Fitting a minibinder to a helical site on a Bacillus protein

A surface that mixes oily and charged side chains poses an awkward problem: a binder has to cover the nonpolar parts without cutting the charges off from water or a partner. The mostly helical site on our target, a TFIIB-type zinc ribbon-containing protein from Bacillus, is such a surface. All the structures and binding outcomes here are computed, and none has been measured.

The target sequence: MKTCPYCGSRVENIDHSRYHCEFCSMHIPSDLVKEDCVRISVIYRESALKKDLEKTTPELMLFPTVDLLFLLKEARTVRSDTTDEIRKLKKKNQNTKSAYFKENYDALNKEYTFVTKKMYVIENILKTRLGYIPPRLDKNFFDKYLKNVKNKTKNFEKMIDFSRYKEQNINT

The starting minibinder, 65 residues long: MKILFEYEKYGAIIFEDDDGKRFLSTITPNGQRWSMEIAPFWLSEIDLDDDEKNEKFVNEFMGLP

A model of the two together, with the target as the first chain:
Amino acid sequence: MKTCPYCGSRVENIDHSRYHCEFCSMHIPSDLVKEDCVRISVIYRESALKKDLEKTTPELMLFPTVDLLFLLKEARTVRSDTTDEIRKLKKKNQNTKSAYFKENYDALNKEYTFVTKKMYVIENILKTRLGYIPPRLDKNFFDKYLKNVKNKTKNFEKMIDFSRYKEQNINT
Amino acid sequence: MKILFEYEKYGAIIFEDDDGKRFLSTITPNGQRWSMEIAPFWLSEIDLDDDEKNEKFVNEFMGLP
């Protein structure tokens, strides 16, 4: 049985070289397709994921859902670290009018703004795919997400609060 | 739904829903219509009467110079 290398869901052949994973909403080259819910190892390297934050919005839309989740975690970390660096800069520099302070502050603020915009893009792509934006991307979240994917079923219903959506016409 | 701005590149539309929320909608690389609410920190970069500003916003959002 042909399955998605990222989520383990069944995939459908669309042509001689590609399959479609409905769960990830993506096309997968035939040479990456796995069998029996076997998945590729998700190898996380900080430098490679930071580089992916520079991808354009159309390029990010082609990323597998699991890769977007890891990239969002990286982006949230970069933003938090940048915020901490701004606090440290202000605490150590009583003269906020110095050229040293201004140059460093402007660079950090640019980084904060850039990563905030990228976070928003990635979050909204994920919202479209998952029906929600994960509030925390900690070890427990990824353990649960990857376990659900491994169980060979489409577990997107458990990742989306369907009770709210099943009652949608009551509150109009 | 009220269309506020159209831009042929990316099939881009800026529209306002019935609650006054503003969205950017585009055609994705695989041909699907996708929509995203415009965050408050971007709203100052849009001006209904300034097509060049709105085009700049769309291009910057898409990450293409």

In the starting model, a binder strand carrying Trp34, Met36 and Glu37 lies against the target's helical stretch from Tyr120 to Thr128. The binder's first helix meets target Lys117 and Tyr120, while its second reaches target Thr57 and Pro58. Each mutant is made from the best binder so far, called the reference, and compared with it.

1. If W42D is the only difference from the reference, does binding stay the same? No, it is predicted to decrease. Trp42, in the binder's first helix, rests against target Lys117 and Tyr120, and the mutant has no reliable bound pose. Aspartate could in principle pair with the lysine, but that apparently cannot replace a broad aromatic surface. The tryptophan stays.

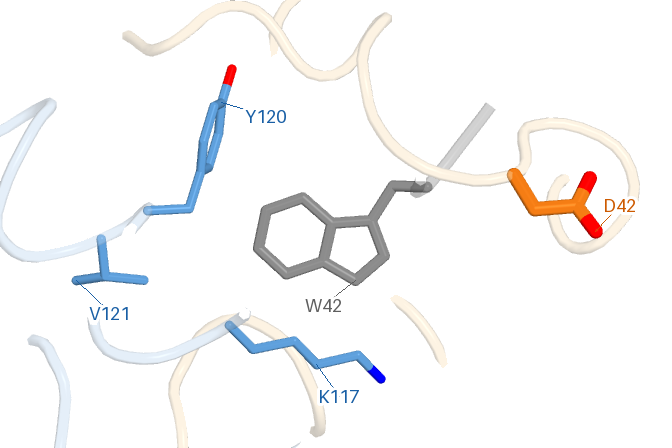
W42D beside target Lys117, Tyr120 and Val121, with the old side chain in gray, the new one in orange and target residues in blue. In every panel, a dashed line is a polar contact in that particular model; some don't hold up in repeat predictions, and the text doesn't count them.

2. Does M36A with M62F compromise binding? Yes, predicted binding weakens, and the pair is dropped. Binder Met36 lies against target Tyr120 and Asn124, while binder Met62 touches target Thr57 and Pro58. The mutant cannot be placed with confidence. Alanine may leave a hollow beside the tyrosine, but the two mutations cannot be judged separately here.

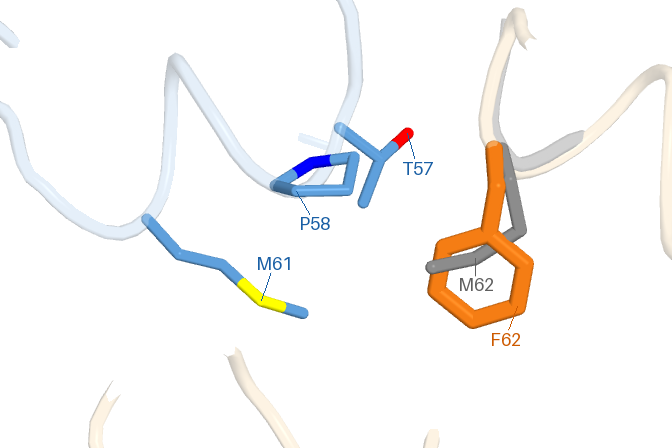
M62F near target Thr57, Pro58 and Met61, with the mutant laid onto the earlier design's pose.

3. With A39I, would the binder hold the target more firmly? Yes, more firmly in the model. This binder loop position touches target Tyr120 before and after, and the larger, branched isoleucine probably covers the ring better. Elsewhere, binder Tyr10 reaches target Pro58, binder Met36 reaches target Val121, and binder Glu60 forms a salt bridge with target Lys117. Binder Phe41 and Phe61 give up their packing against target Tyr120 and Thr57, respectively. This mutant becomes the reference.

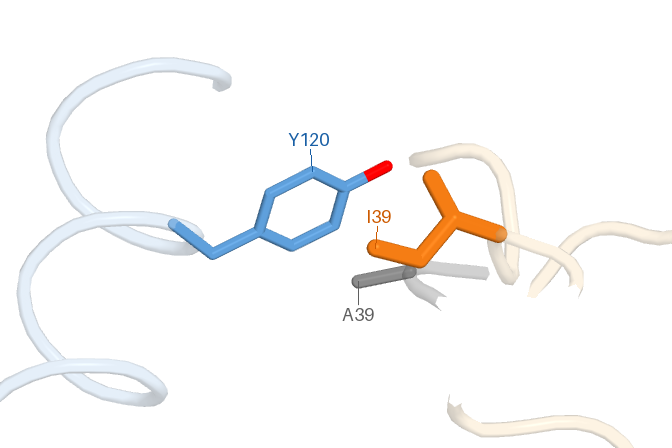
A39I next to target Tyr120.

4. Is W34T with G63H good or bad for binding? Very bad, by prediction, so neither is kept. Binder Trp34 spans target Met61, Asn124, Ile125 and Thr128, and hydrogen bonds to that threonine. Binder Gly63, in the tail, only grazes target Thr56 and Lys118. No dependable pose emerges for the mutant. Losing the large indole ring is the likelier cause, though replacing a flexible glycine could also hurt.

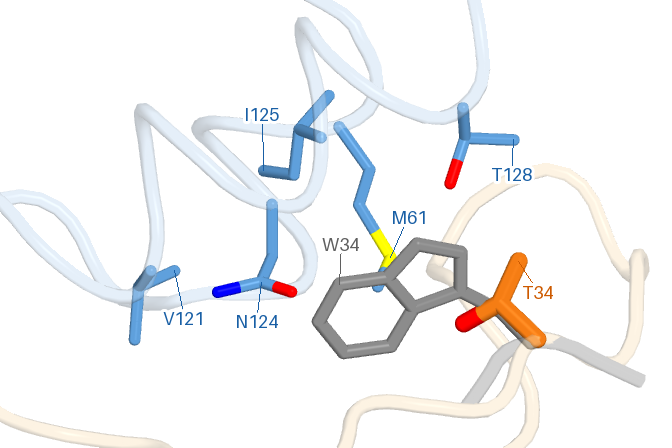
W34T among target Met61, Val121, Asn124, Ile125 and Thr128, with the mutant laid onto the earlier pose.

5. Would you expect E45Q with F61Y to destabilise the complex? Yes, it is predicted to be far less stable, and the reference stands. Binder Glu45, in the first helix, pairs with target Lys117. Binder Phe61, in the second, leans on that lysine and makes a backbone hydrogen bond to target Thr57. The mutant's placement is uncertain. Either removing the charge or pushing a hydroxyl into a snug space could be responsible.

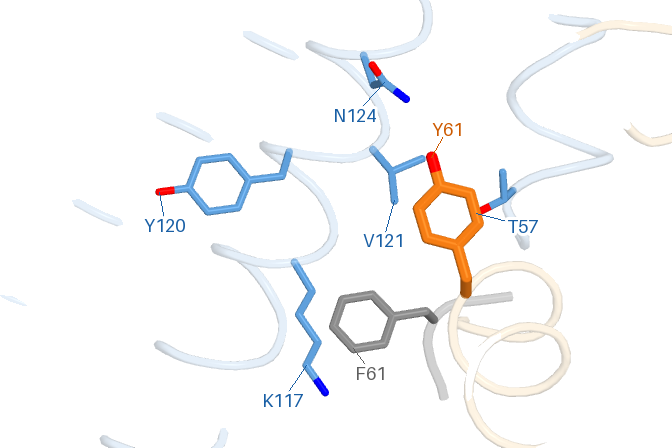
F61Y with target Thr57, Lys117, Tyr120, Val121 and Asn124.

6. If W34I and F61D are the only changes, does binding remain the same? No, computed binding falls sharply, and both are discarded. The binder loses the rings that cover target Met61 and Ile125 on one side and target Lys117 on the other, and it finds no convincing pose. Isoleucine is oily but lacks tryptophan's reach and hydrogen bond donor, while aspartate is probably costly to bury.

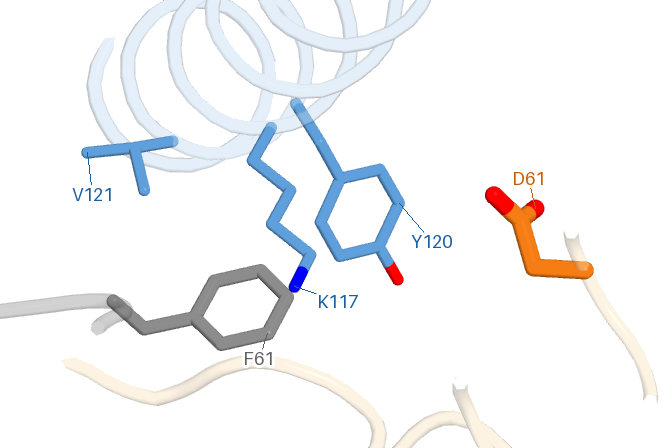
F61D near target Lys117, Tyr120 and Val121, with the mutant laid onto the earlier pose.

7. Does E60L compromise binding? Yes, severely, according to the prediction. Glu60, in the binder's second helix, forms a salt bridge with target Lys117, whereas leucine hardly reaches it. Because this mutation comes alone, it is good evidence that the position benefits from a negative charge facing the lysine. The glutamate is retained.

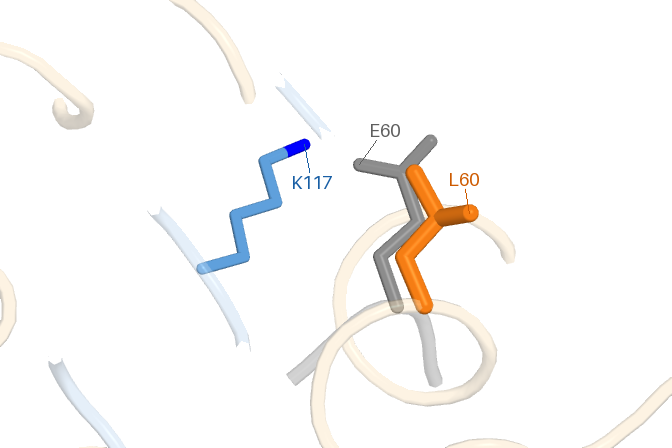
E60L beside target Lys117.

8. Would T28P with E37N give the binder a firmer hold? No, the modelled hold is far weaker, and neither is adopted. Binder Thr28 touches target Met61, and the backbone of binder Glu37 hydrogen bonds to target Tyr120. The mutant has no trustworthy pose. Both positions lie in strands, which proline and asparagine tend to suit poorly, so the damage may be to the binder's own sheet.

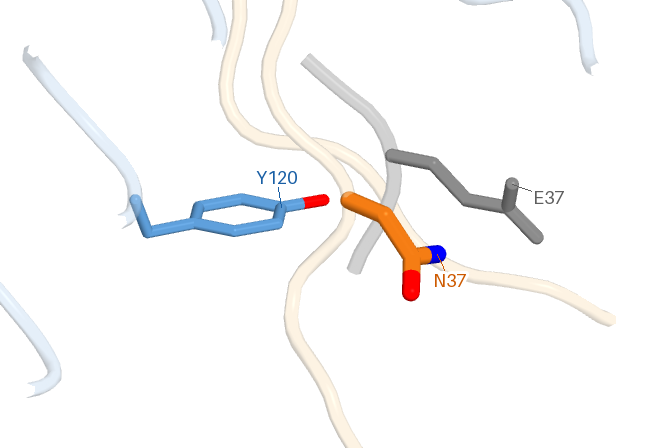
E37N beside target Tyr120.

9. Good or bad for binding: E37G with F61S? Bad, with a large predicted loss, so the reference is unchanged. Binder Glu37 and Phe61 make backbone hydrogen bonds to target Tyr120 and Thr57, respectively. Such bonds could survive a change of side chain, yet no clear pose remains. Glycine may loosen the strand, and serine is probably too small to replace the ring against target Lys117.

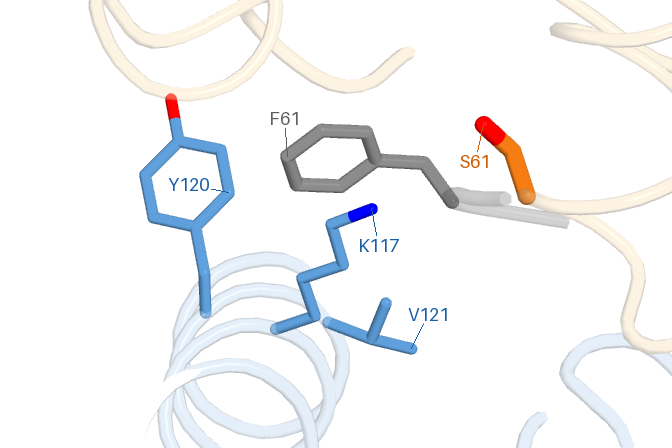
F61S with target Lys117, Tyr120 and Val121.

10. Would you expect M36L with I39V to destabilise the complex? Yes, it is likely to be greatly destabilised, and both are set aside. Binder Met36 fits against target Tyr120, Val121 and Asn124, and binder Ile39 touches the same tyrosine. Both replacements are hydrophobic, yet the mutant cannot be reliably positioned. Shape seems to matter: leucine branches where methionine is slender, and valine is a carbon short of isoleucine.

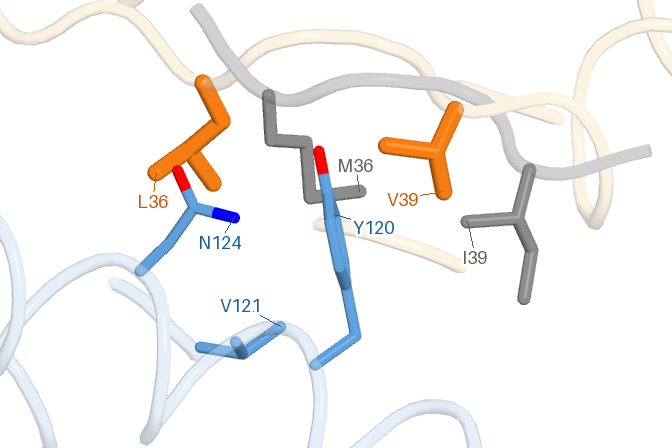
M36L and I39V with target Tyr120, Val121 and Asn124.

11. With M36H as the only difference, does binding stay the same? No, it is predicted to drop steeply. The binder's flexible methionine lies along target Tyr120, Val121 and Asn124, and histidine leaves the bound arrangement in doubt. A rigid, polar ring seems a poor match for this largely nonpolar patch. Methionine stays, and this single mutation shows that it matters in its own right.

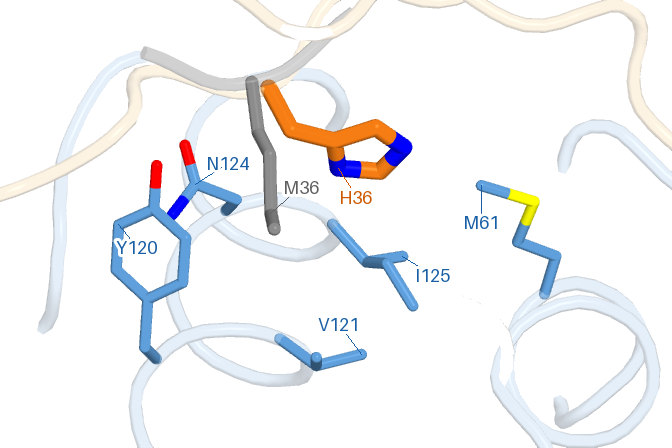
M36H among target Met61, Tyr120, Val121, Asn124 and Ile125.

12. Do W42M and E45L together compromise binding? Yes, predicted binding suffers badly, and the pair is rejected. Binder Met42 still touches target Tyr120 but loses the tryptophan's contact with target Lys117. Binder Leu45 gives up the salt bridge to that lysine and makes no lasting target contact. The first helix thus loosens its grip on the lysine, though each mutation's share of the cost is unknown.

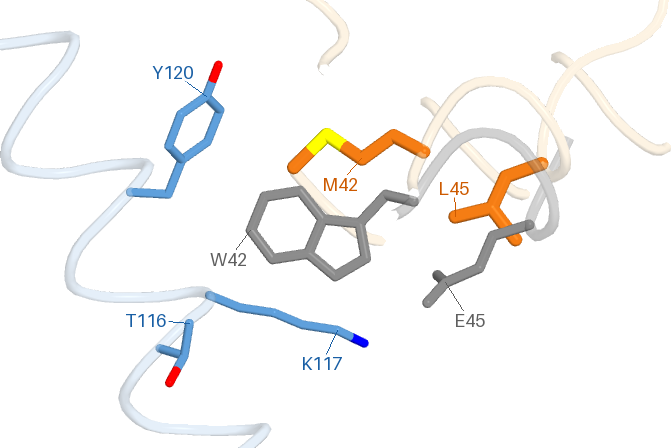
W42M and E45L with target Thr116, Lys117 and Tyr120.

13. Given I27L and M62F, would the binder hold on more firmly? Yes, a firmer hold is predicted, and both enter the reference. Binder strand position 27 has no steady target contact with either side chain. Binder Phe62 keeps the packing and backbone hydrogen bond with target Thr57 but leaves target Pro58. The backbones of binder Phe61 and Gly63 now bond to target Lys118, and binder Leu64 meets target Thr56, while binder Asn30 leaves target His27. Either mutation might help seat the second helix and tail.

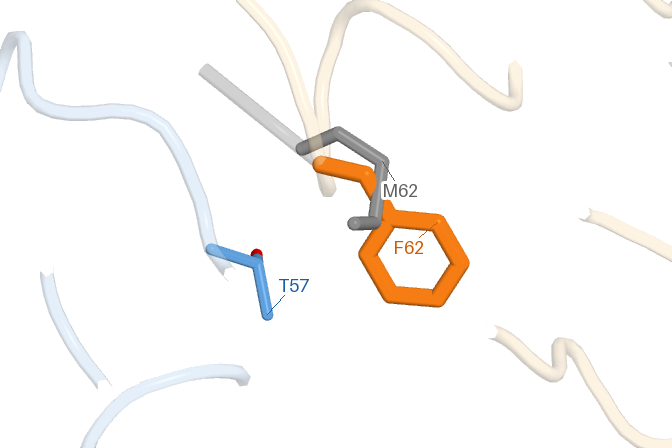
M62F beside target Thr57, with the old binder laid onto the new pose.

14. Is E60D with G63E good or bad for binding? Neither, as predicted binding is about the same, and the reference stays. Binder Asp60 preserves the salt bridge with target Lys117, suggesting that a shorter acid can serve. Binder Glu63 touches target Thr56, and binder Leu64 shifts from there to target Pro58, but binder positions 61 and 63 lose their backbone bonds to target Lys118. Gains and losses may cancel.

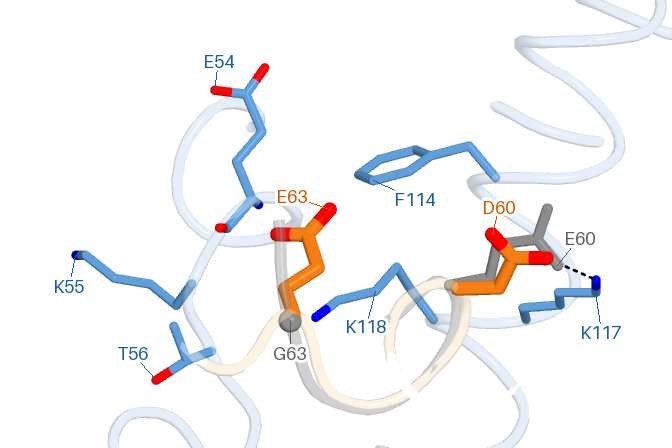
G63E and E60D with target Glu54, Lys55, Thr56, Phe114, Lys117 and Lys118, the old binder laid onto the new pose.

15. Would you expect M36K with E60D to destabilise the complex? Yes, modelled stability plunges, and neither is carried forward. The mutant has no settled pose. Since binder Asp60 can pair with target Lys117 in the previous mutant, suspicion falls on binder Lys36, which brings a charge to where methionine packs against target Tyr120, Val121 and Asn124.

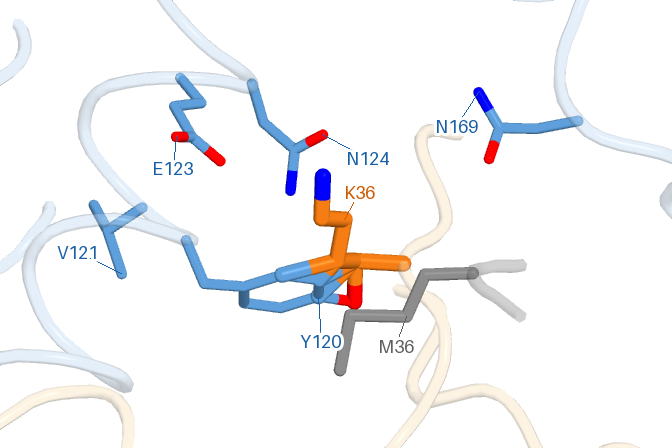
M36K with target Tyr120, Val121, Glu123, Asn124 and Asn169.

16. If Y10F and L64R are the only differences, does binding remain the same? No, it is predicted to increase, and this mutant becomes the reference. In a binder loop, Phe10 keeps the tyrosine's contact with target Pro58 and adds target Thr56. In the tail, binder Arg64 touches target Thr56 as leucine does and adds a salt bridge to target Glu59. Arginine plausibly suits this spot by offering both a nonpolar stem and a charged tip, but either mutation could supply the gain.

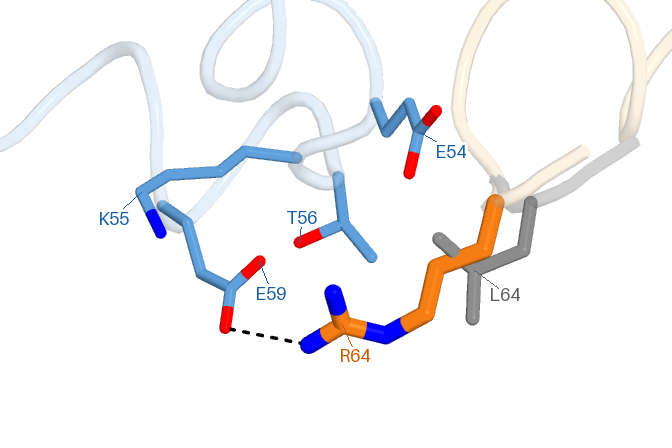
L64R with target Glu54, Lys55, Thr56 and Glu59, the old binder laid onto the new pose.

17. Does W34N with M36D compromise binding? Yes, the predicted loss is large, and both are dropped. Binder Trp34 and Met36 together cover a patch that includes target Met61, Tyr120, Val121 and Ile125. With short polar replacements, no credible pose is found, presumably because neither can cover that oily surface.

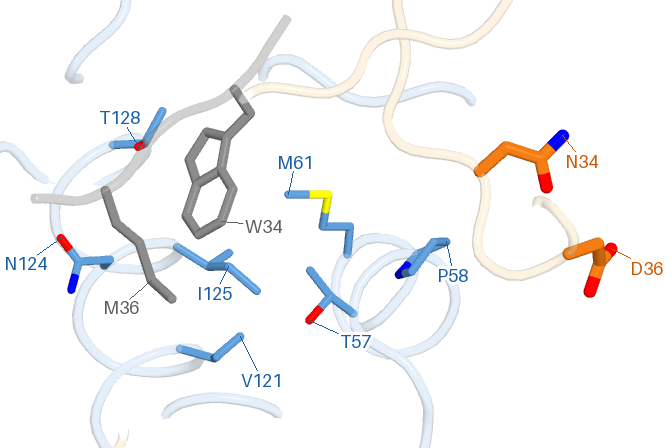
W34N and M36D near target Met61, Val121, Asn124, Ile125 and Thr128, with the mutant laid onto the earlier pose.

18. Would E45Y with P65R make the binder hold more firmly? No, about as firmly as before in the model, so the reference is kept. At the binder's tip, Arg65 retains proline's contacts with target Glu54 and Phe114, adding a backbone hydrogen bond to the former and salt bridges to target Glu54 and Glu111. However, binder Tyr45 only brushes target Lys117, losing the salt bridge, and binder Trp42 also leaves that lysine. The effects may offset each other, or both may be small.

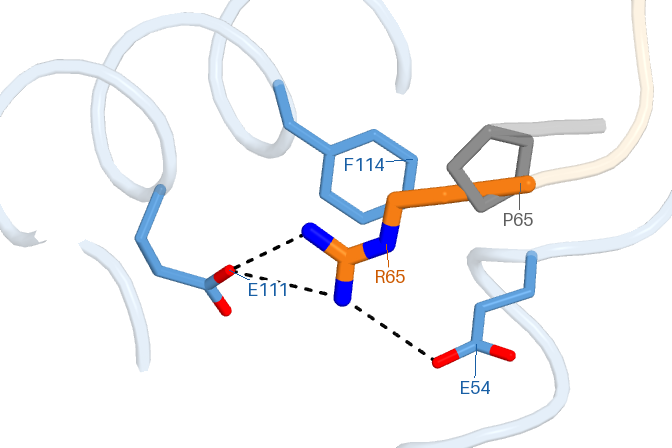
P65R with target Glu54, Glu111 and Phe114, the old binder laid onto the new pose.

19. Good or bad for binding: F10V with E60L? Bad, by prediction, and neither is kept. Binder Val10 lacks phenylalanine's contacts with target Thr56 and Pro58, probably because it is too short. Binder Leu60 rests against target Lys117 but cannot form a salt bridge, and binder Trp34 loses its packing on target Thr128. The result fits the earlier cost of E60L, so the valine's own effect remains uncertain.

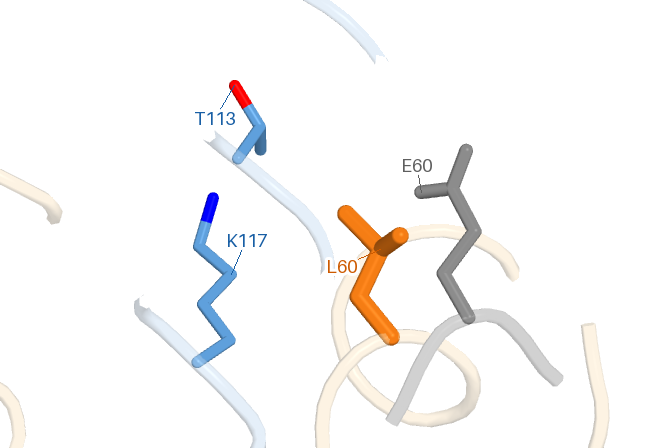
E60L with target Thr113 and Lys117.

The best design overall is mutant 16, which carries Y10F, I27L, A39I, M62F and L64R. It is predicted to bind far better than the starting design, and its interface is modelled with confidence.

Its sequence: MKILFEYEKFGAIIFEDDDGKRFLSTLTPNGQRWSMEIIPFWLSEIDLDDDEKNEKFVNEFFGRP

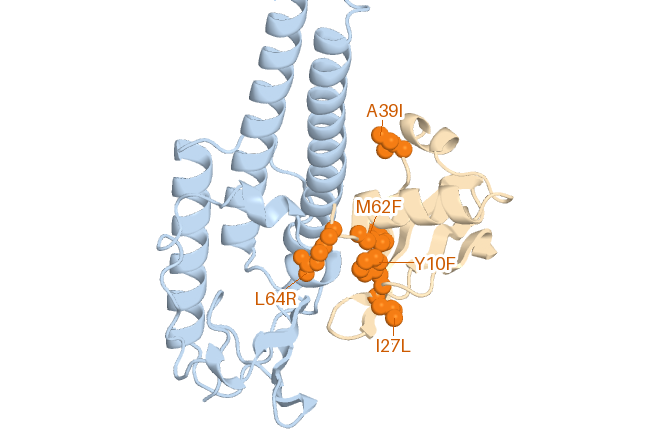
The whole final complex, with the target in pale blue, the binder in pale orange and the side chains that differ from the start as orange spheres.

For this target, the predictions favor a closely fitted hydrophobic centre. That means binder Trp34 across target Met61, Ile125 and Thr128, a slender binder Met36 beside target Tyr120 and Val121, and binder Ile39 and Trp42 against the same tyrosine. Single mutations support the choices at binder positions 36, 39 and 42. The case for binder Trp34, and for binder Phe61 against target Lys117 and Val121, rests on paired mutations.

Around that centre, they favor matching charges: an acid at binder position 60 for target Lys117 and, less certainly, arginine at binder position 64 for target Glu59. Binder Glu45 also pairs with the lysine, but appears replaceable when P65R accompanies the change. Binder Phe10 and Phe62 cover target Thr56 to Pro58, although each arrives with a second mutation and cannot take sole credit.

The predictions argue against shrinking the central aromatic residues, putting polar or charged groups at binder position 36, and trading the acid at binder position 60 for leucine. They also suggest keeping proline and glycine out of the contacting strands, and treating even mild hydrophobic swaps around target Tyr120 with care.